Target, a MerR family transcriptional regulator from Actinomycetes: MRIGELSKATGVSSRALRYYEQQGLLRSERRPNGYREYAPESAEVVAFVQDMFHAGLSSDVIRDILPCAGDEHPRGDCAELLTRVRQIRDELVRQEHRIAERRRRLDAYLAYGYGARQLPAHAGAVR

Starting nanobody, numbered sequentially along its chain: DVQLVESGGGLVQAGGSLRLSCAASGFTPNVIISYWGRQAPGKGREWVSFIVSRFGNTAYASSVKGRFTISRDNAKNTLYLQMNNLKPEDTALYYCAKVLIGFFRIRHSWGQGTQVTVSS

A model of the two together, with the target as the first chain:
Amino acid sequence: MRIGELSKATGVSSRALRYYEQQGLLRSERRPNGYREYAPESAEVVAFVQDMFHAGLSSDVIRDILPCAGDEHPRGDCAELLTRVRQIRDELVRQEHRIAERRRRLDAYLAYGYGARQLPAHAGAVR
Amino acid sequence: DVQLVESGGGLVQAGGSLRLSCAASGFTPNVIISYWGRQAPGKGREWVSFIVSRFGNTAYASSVKGRFTISRDNAKNTLYLQMNNLKPEDTALYYCAKVLIGFFRIRHSWGQGTQVTVSS
């Protein structure tokens, strides 16, 4: 299928699909007429890549995962990738905590500034 | 593994309709694509239609476009193929499949298939 058909089939814009190709995440088949075409199996790769981006993985990490995703590979390489993914997950947990702290801090300021109902006893210590 | 069971096949005259169902059971945490394929006697397997889980986008092989419709019921974990205006060349074993991610690997699971026979 052509890039426009792949875009419609996957829900991923043609611009994003070209970016995936530039990043080495998606491959096209060359045709004698010079047009790029994608096998139906390319939709699987696009859906996989999109899911990984949505999970917060970078293009570099996704590129390293793809050789492990489709076929049997030496298990050592794929096990090391799991360690990298765990590290990314752990950083996301830390970011979640920081964002929650920032939100709680603003909530306290808004409660003081807008005449909120009497705050619970612990809120009197909040900054 | 996911288990897939197709139903709804049978014998039908040309111009007729059938609706195939594929019930999925077992653990299916990260299905990214659900699809129908078919294999005619003496021919290789070909894809017929797929649906992308995240956005629900669909695609069809040119030989069935406009006649077949893929759909799903996520609550029942069931994939459907509505086949209209059937032709003798649609005669095949129809199977459903799911593409899923497990341990960052793309895996395919297939059902056993349901026979569709279209008489002229």

All structures and binding effects described here were predicted by computation, and none was measured.

The first variant, N57L+V99Y+I101K, had a strongly negative predicted effect relative to the starting design, the initial reference. In that design, N57 in CDR2 hydrogen-bonded to the backbone of target K8, while V99 and I101 in CDR3 lay against target E44 and F48, respectively. Leucine cannot make that bond, and lysine brings a charge toward an aromatic ring. However, the variant could not be placed reliably, and no single substitution could be blamed.

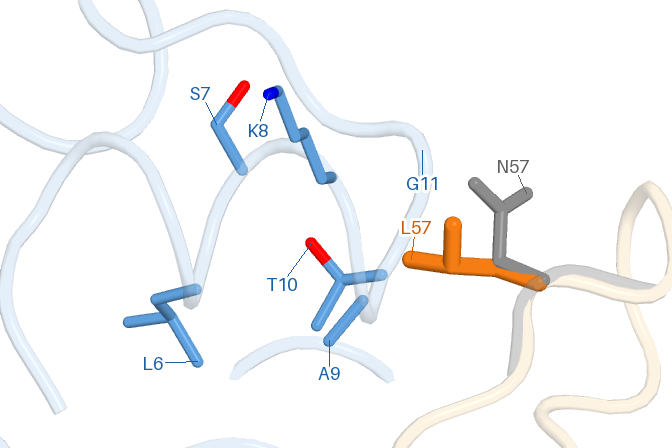
N57L overlaid on the reference pose near target K8, A9 and T10, with the old side chain gray, the new one orange and target residues blue. In every panel, a dashed line is a polar contact in that particular model; only those that persist from model to model count as bonds in the text.

For H108V, the predicted effect was also strongly negative. The CDR3 histidine had hydrogen-bonded to target E44. Valine offers a carboxylate no polar partner, which may explain why no dependable binding mode emerged.

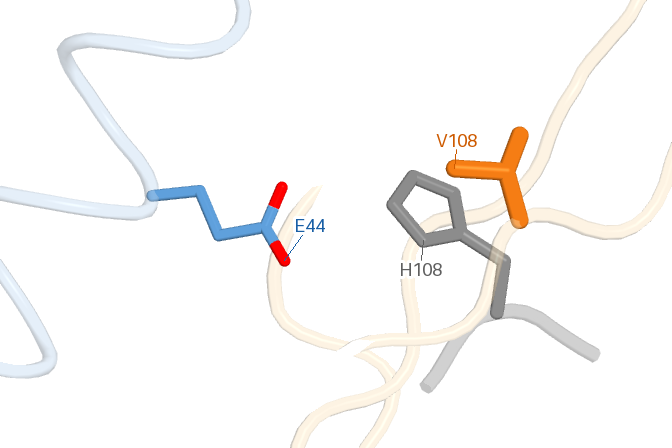
H108V beside target E44.

F104Y produced a large negative effect in the prediction. F104 in CDR3 had nestled among target M52, I65 and V85. The variant's placement was uncertain, but burying a hydroxyl in this hydrophobic patch was probably costly.

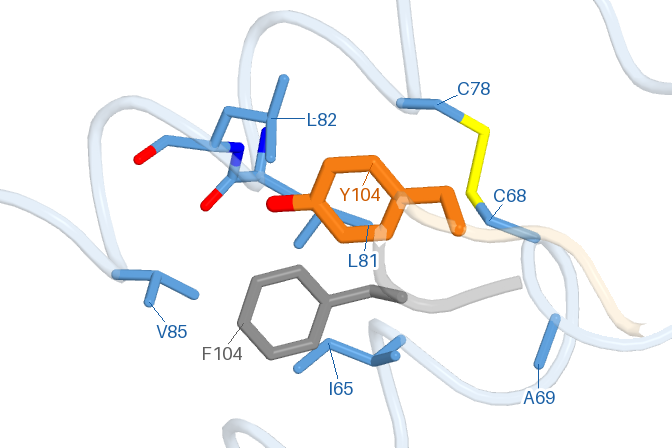
F104Y overlaid on the reference pose among target I65, L81, L82 and V85.

F103G had a positive predicted effect and became the reference. Neither residue at this CDR3 position touched the target consistently, so direct contacts did not explain the gain. Glycine may have let the loop settle more comfortably.

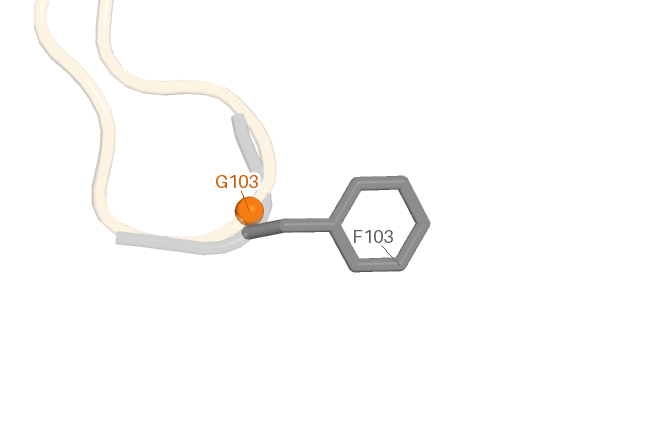
F103G, with no target residue close enough to be drawn.

With I101V+F104L+H108R, the predicted effect was about neutral, and the reference was kept. Both hydrophobic CDR3 side chains shrank: V101 retained target F48 but lost D51, and L104 retained target I65, L82 and V85 but lost M52. Meanwhile, R108 replaced the hydrogen bond to target E44 with a salt bridge, and binder I106 gained packing against target A69. Gains and losses may have cancelled.

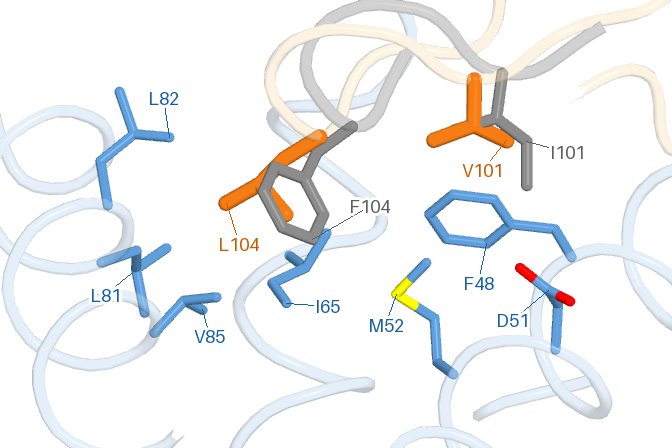
F104L and I101V with target F48, D51, M52, I65, L82 and V85.

The predicted effect of V52I was negative. In CDR2, valine had only grazed target A9 and T10, whereas isoleucine rested against T10. Binder I106 also gained packing with target A69. These added contacts did not explain the decline, a reminder that more contact need not mean a better fit.

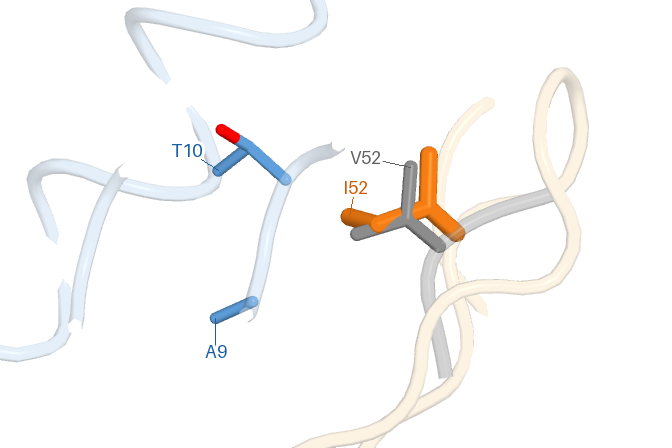
V52I next to target A9 and T10.

R54Y+N57R+I106L came out strongly negative in the prediction, with no trustworthy arrangement of the complex. In the reference, binder R54 touched target H54, N57 bonded to the target's K8 backbone, and I106 met target F48 and A69. A long arginine may have fitted poorly in asparagine's place, although the three effects could not be separated.

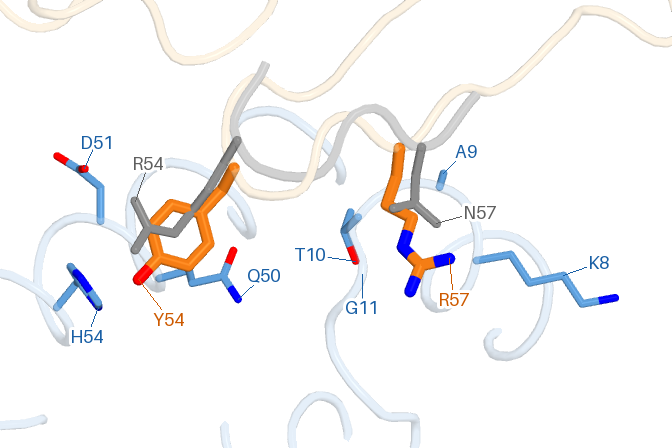
N57R and R54Y near target K8, A9, T10, D51 and H54.

F104V had a strongly negative predicted effect and left the binder's position unresolved. Phenylalanine had spanned target M52, I65, L82 and V85. Valine is hydrophobic too, but was probably too short to fill a patch that leucine had largely reached.

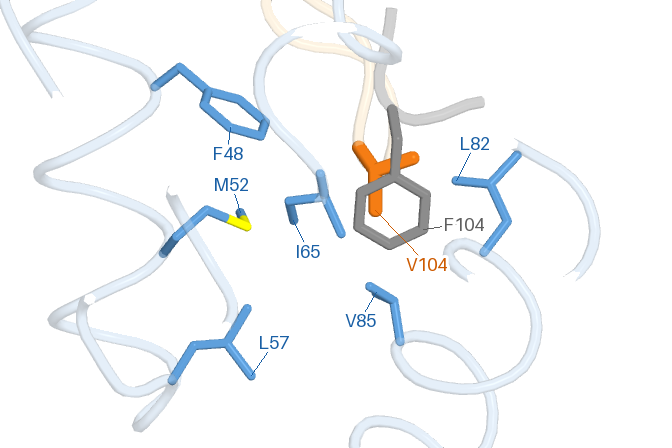
F104V facing target M52, I65, L82 and V85.

For N57Y, the prediction showed a large negative effect and no reliable docking. Asparagine had fitted against target A9 and T10 while bonding to the K8 backbone. Tested alone, this substitution suggested that the site needed a compact polar group, since tyrosine holds its hydroxyl much farther out.

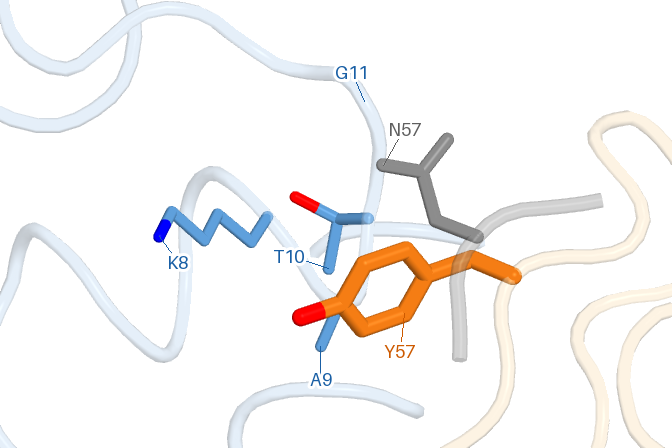
N57Y alongside target K8, A9, T10 and G11.

V99H was negative in its predicted effect. Histidine kept valine's contact with target E44 and added a hydrogen bond to it, and binder I106 now touched E44 too. The contacts alone did not account for the result; perhaps burying a larger, polar ring cost more than the bond returned.

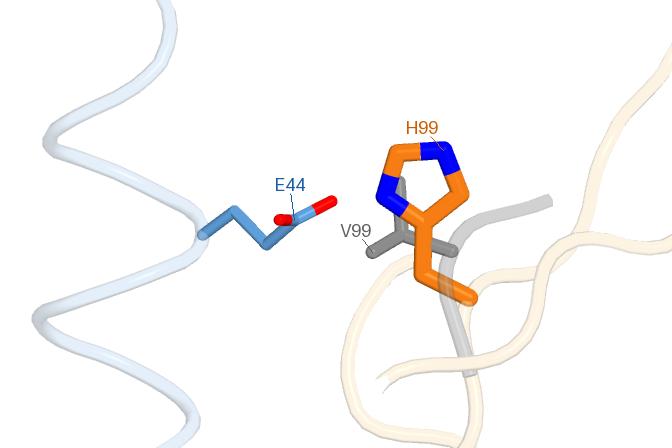
V99H beside target E44.

Y35K gave a positive predicted effect and joined F103G in the reference. The CDR1 tyrosine had made no lasting target contact, whereas lysine formed a salt bridge with target E44. Binder I101 also gained contact with target M52. The likely benefit was that a previously unengaged position now supplied a complementary charge.

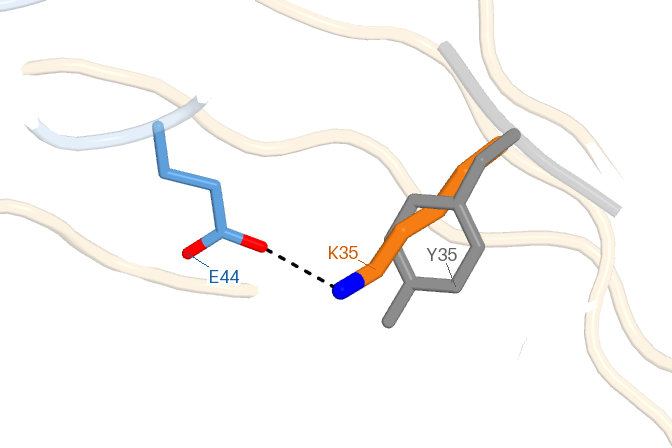
Y35K with target E44.

The combination V99Y+F104D+R107Q had a strongly negative predicted effect and yielded no credible complex. Binder V99 had touched target E44, while R107 had lacked a consistent partner. F104D was a natural suspect, since it sent a carboxylate toward hydrophobic target M52, I65, L82 and V85, but it was not tested alone.

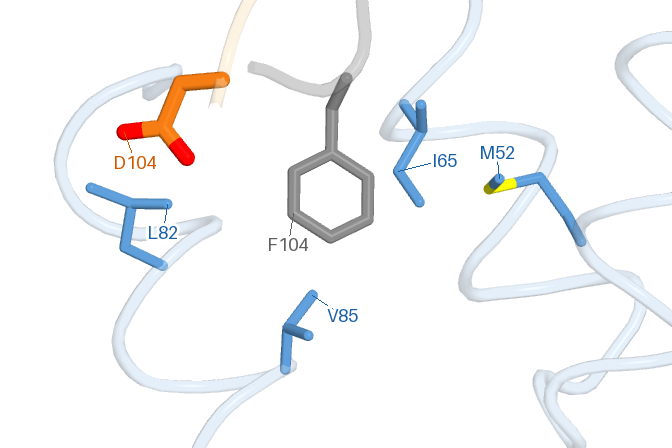
F104D overlaid on the reference pose among target M52, I65, L82 and V85.

With I33K, the predicted effect was strongly negative and the binding geometry uncertain. This CDR1 isoleucine had covered target A43, E44 and A47 on a helix. Lysine presumably sacrificed that snug nonpolar fit, so lying near E44 was not enough to make a positive charge useful.

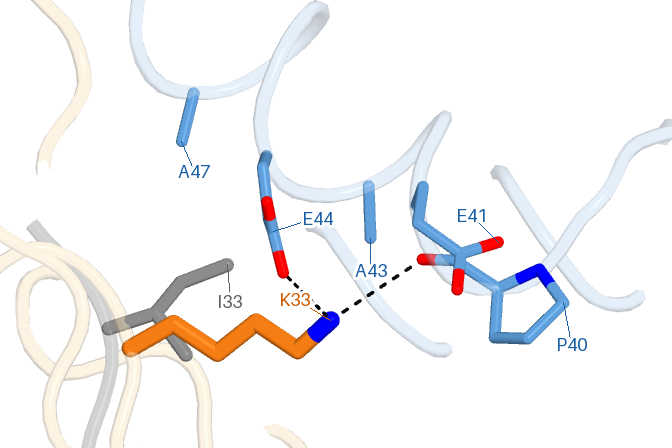
I33K near target A43, E44 and A47.

I106F had a large negative predicted effect. Phenylalanine preserved this CDR3 position's contact with target F48 and its backbone hydrogen bond with A69, and added packing against target E44 and A69. No lost contact explained the outcome, though the ring may have crowded the polar groups around E44.

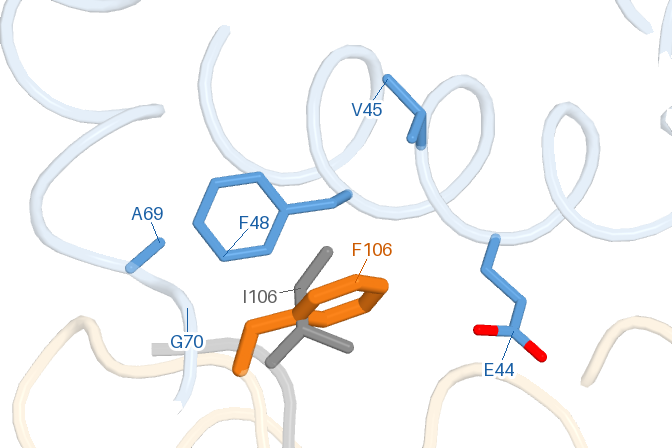
I106F among target E44, F48 and A69.

For F50W+N57L+R105K, the predicted effect was strongly negative, and the binder found no well-defined placement. Its F50 had lain against target A9 and A43, and R105 against target A69. Losing the bond from N57 to the target's K8 backbone was a plausible cause, but the bulkier tryptophan or shorter lysine could also have contributed.

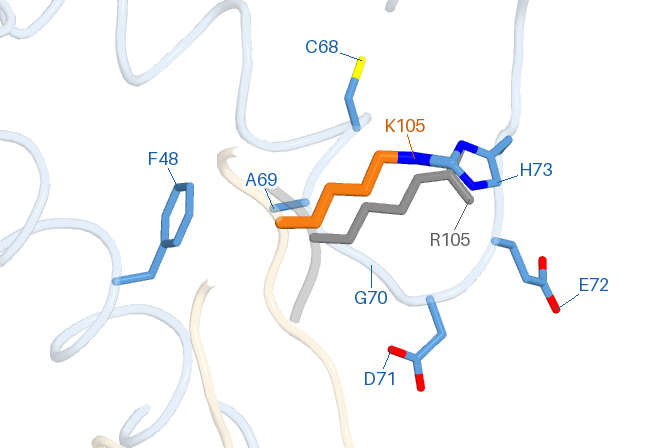
R105K near target A69, D71 and E72.

R105G proved strongly negative in the prediction. Arginine had leaned on target A69, whereas glycine only brushed F48 and A69, and the binder's neighboring F104 lost target M52. Removing the side chain may have both reduced packing and loosened CDR3.

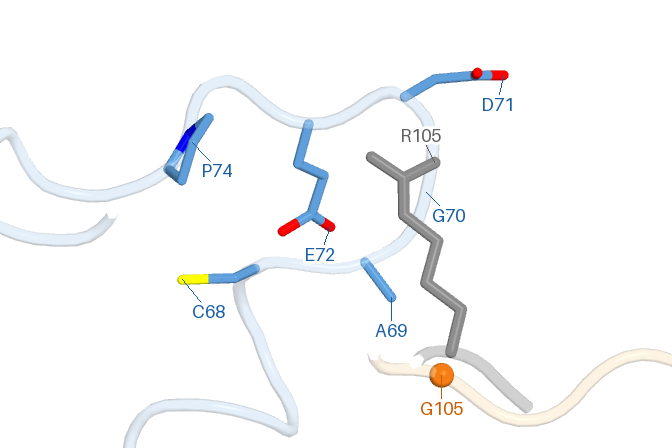
R105G near target A69, D71 and P74.

K35Y+T58I+I106F had a strongly negative predicted effect, without a dependable model of the complex. It removed the lysine that paired with target E44 and repeated the phenylalanine substitution beside target F48, both unfavorable in single comparisons. Binder T58 had scarcely reached target A9, and its role remained unknown.

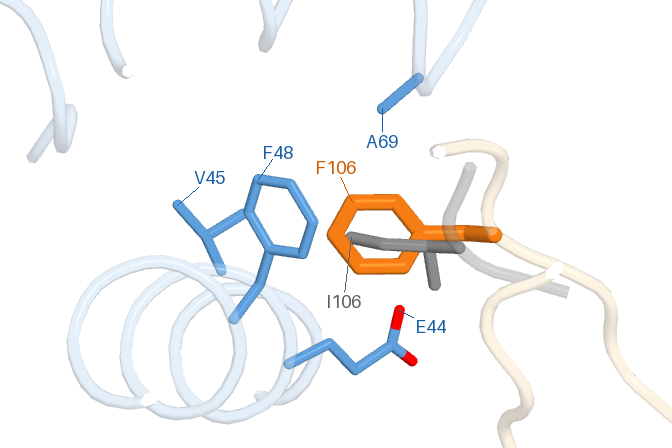
I106F beside target E44, V45, F48 and A69.

The predicted effect of F104L+I106L+H108R was positive, making this variant the reference. L104 exchanged target M52 for L81 while keeping I65, L82 and V85. L106 preserved the contact with target F48 and the backbone bond with A69, and R108 joined binder K35 in salt-bridging target E44. Elsewhere, binder I32 gained target D51, and I101 lost target M52. F104L and H108R had also appeared in the neutral variant, but with different residues at binder positions 35, 101 and 106, so the credit belonged to the combination.

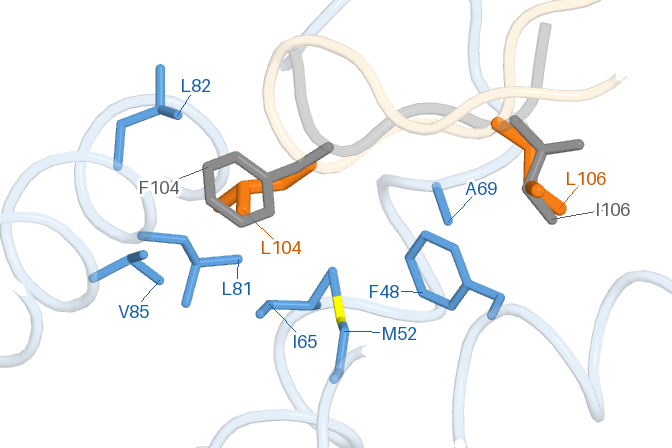
F104L and I106L with target F48, I65, A69, L81, L82 and V85.

The best design overall carried Y35K+F103G+F104L+I106L+H108R, with a strongly positive predicted effect relative to the start and a confidently modelled interface.

Its sequence: DVQLVESGGGLVQAGGSLRLSCAASGFTPNVIISKWGRQAPGKGREWVSFIVSRFGNTAYASSVKGRFTISRDNAKNTLYLQMNNLKPEDTALYYCAKVLIGGLRLRRSWGQGTQVTVSS

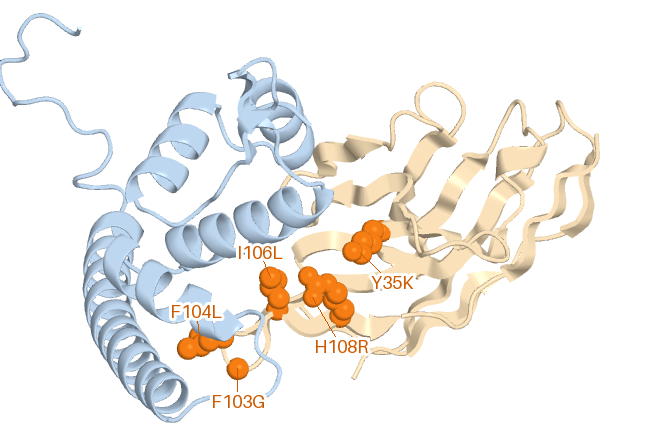
The whole final complex, with the target pale blue, the binder pale orange and side chains that differ from the start as orange spheres.

Taken together, the predictions favored a binder that met target E44 with long, positively charged side chains at positions 35 and 108, while keeping its nearby I33 and V99 nonpolar. The target's hydrophobic patch around I65, L82 and V85 suited leucine or phenylalanine at binder position 104. Target F48 was covered by aliphatic side chains at binder positions 32, 101 and 106, with the backbone of 106 bonded to target A69. The predictions also favored asparagine at binder position 57 for the target's K8 backbone, arginine at 105 against target A69, and glycine at 103.

They disfavored lysine at binder position 33, a short or polar replacement at 104, glycine at 105, valine at 108, and added bulk at 52, 57, 99 or 106, even where that bulk made new contacts.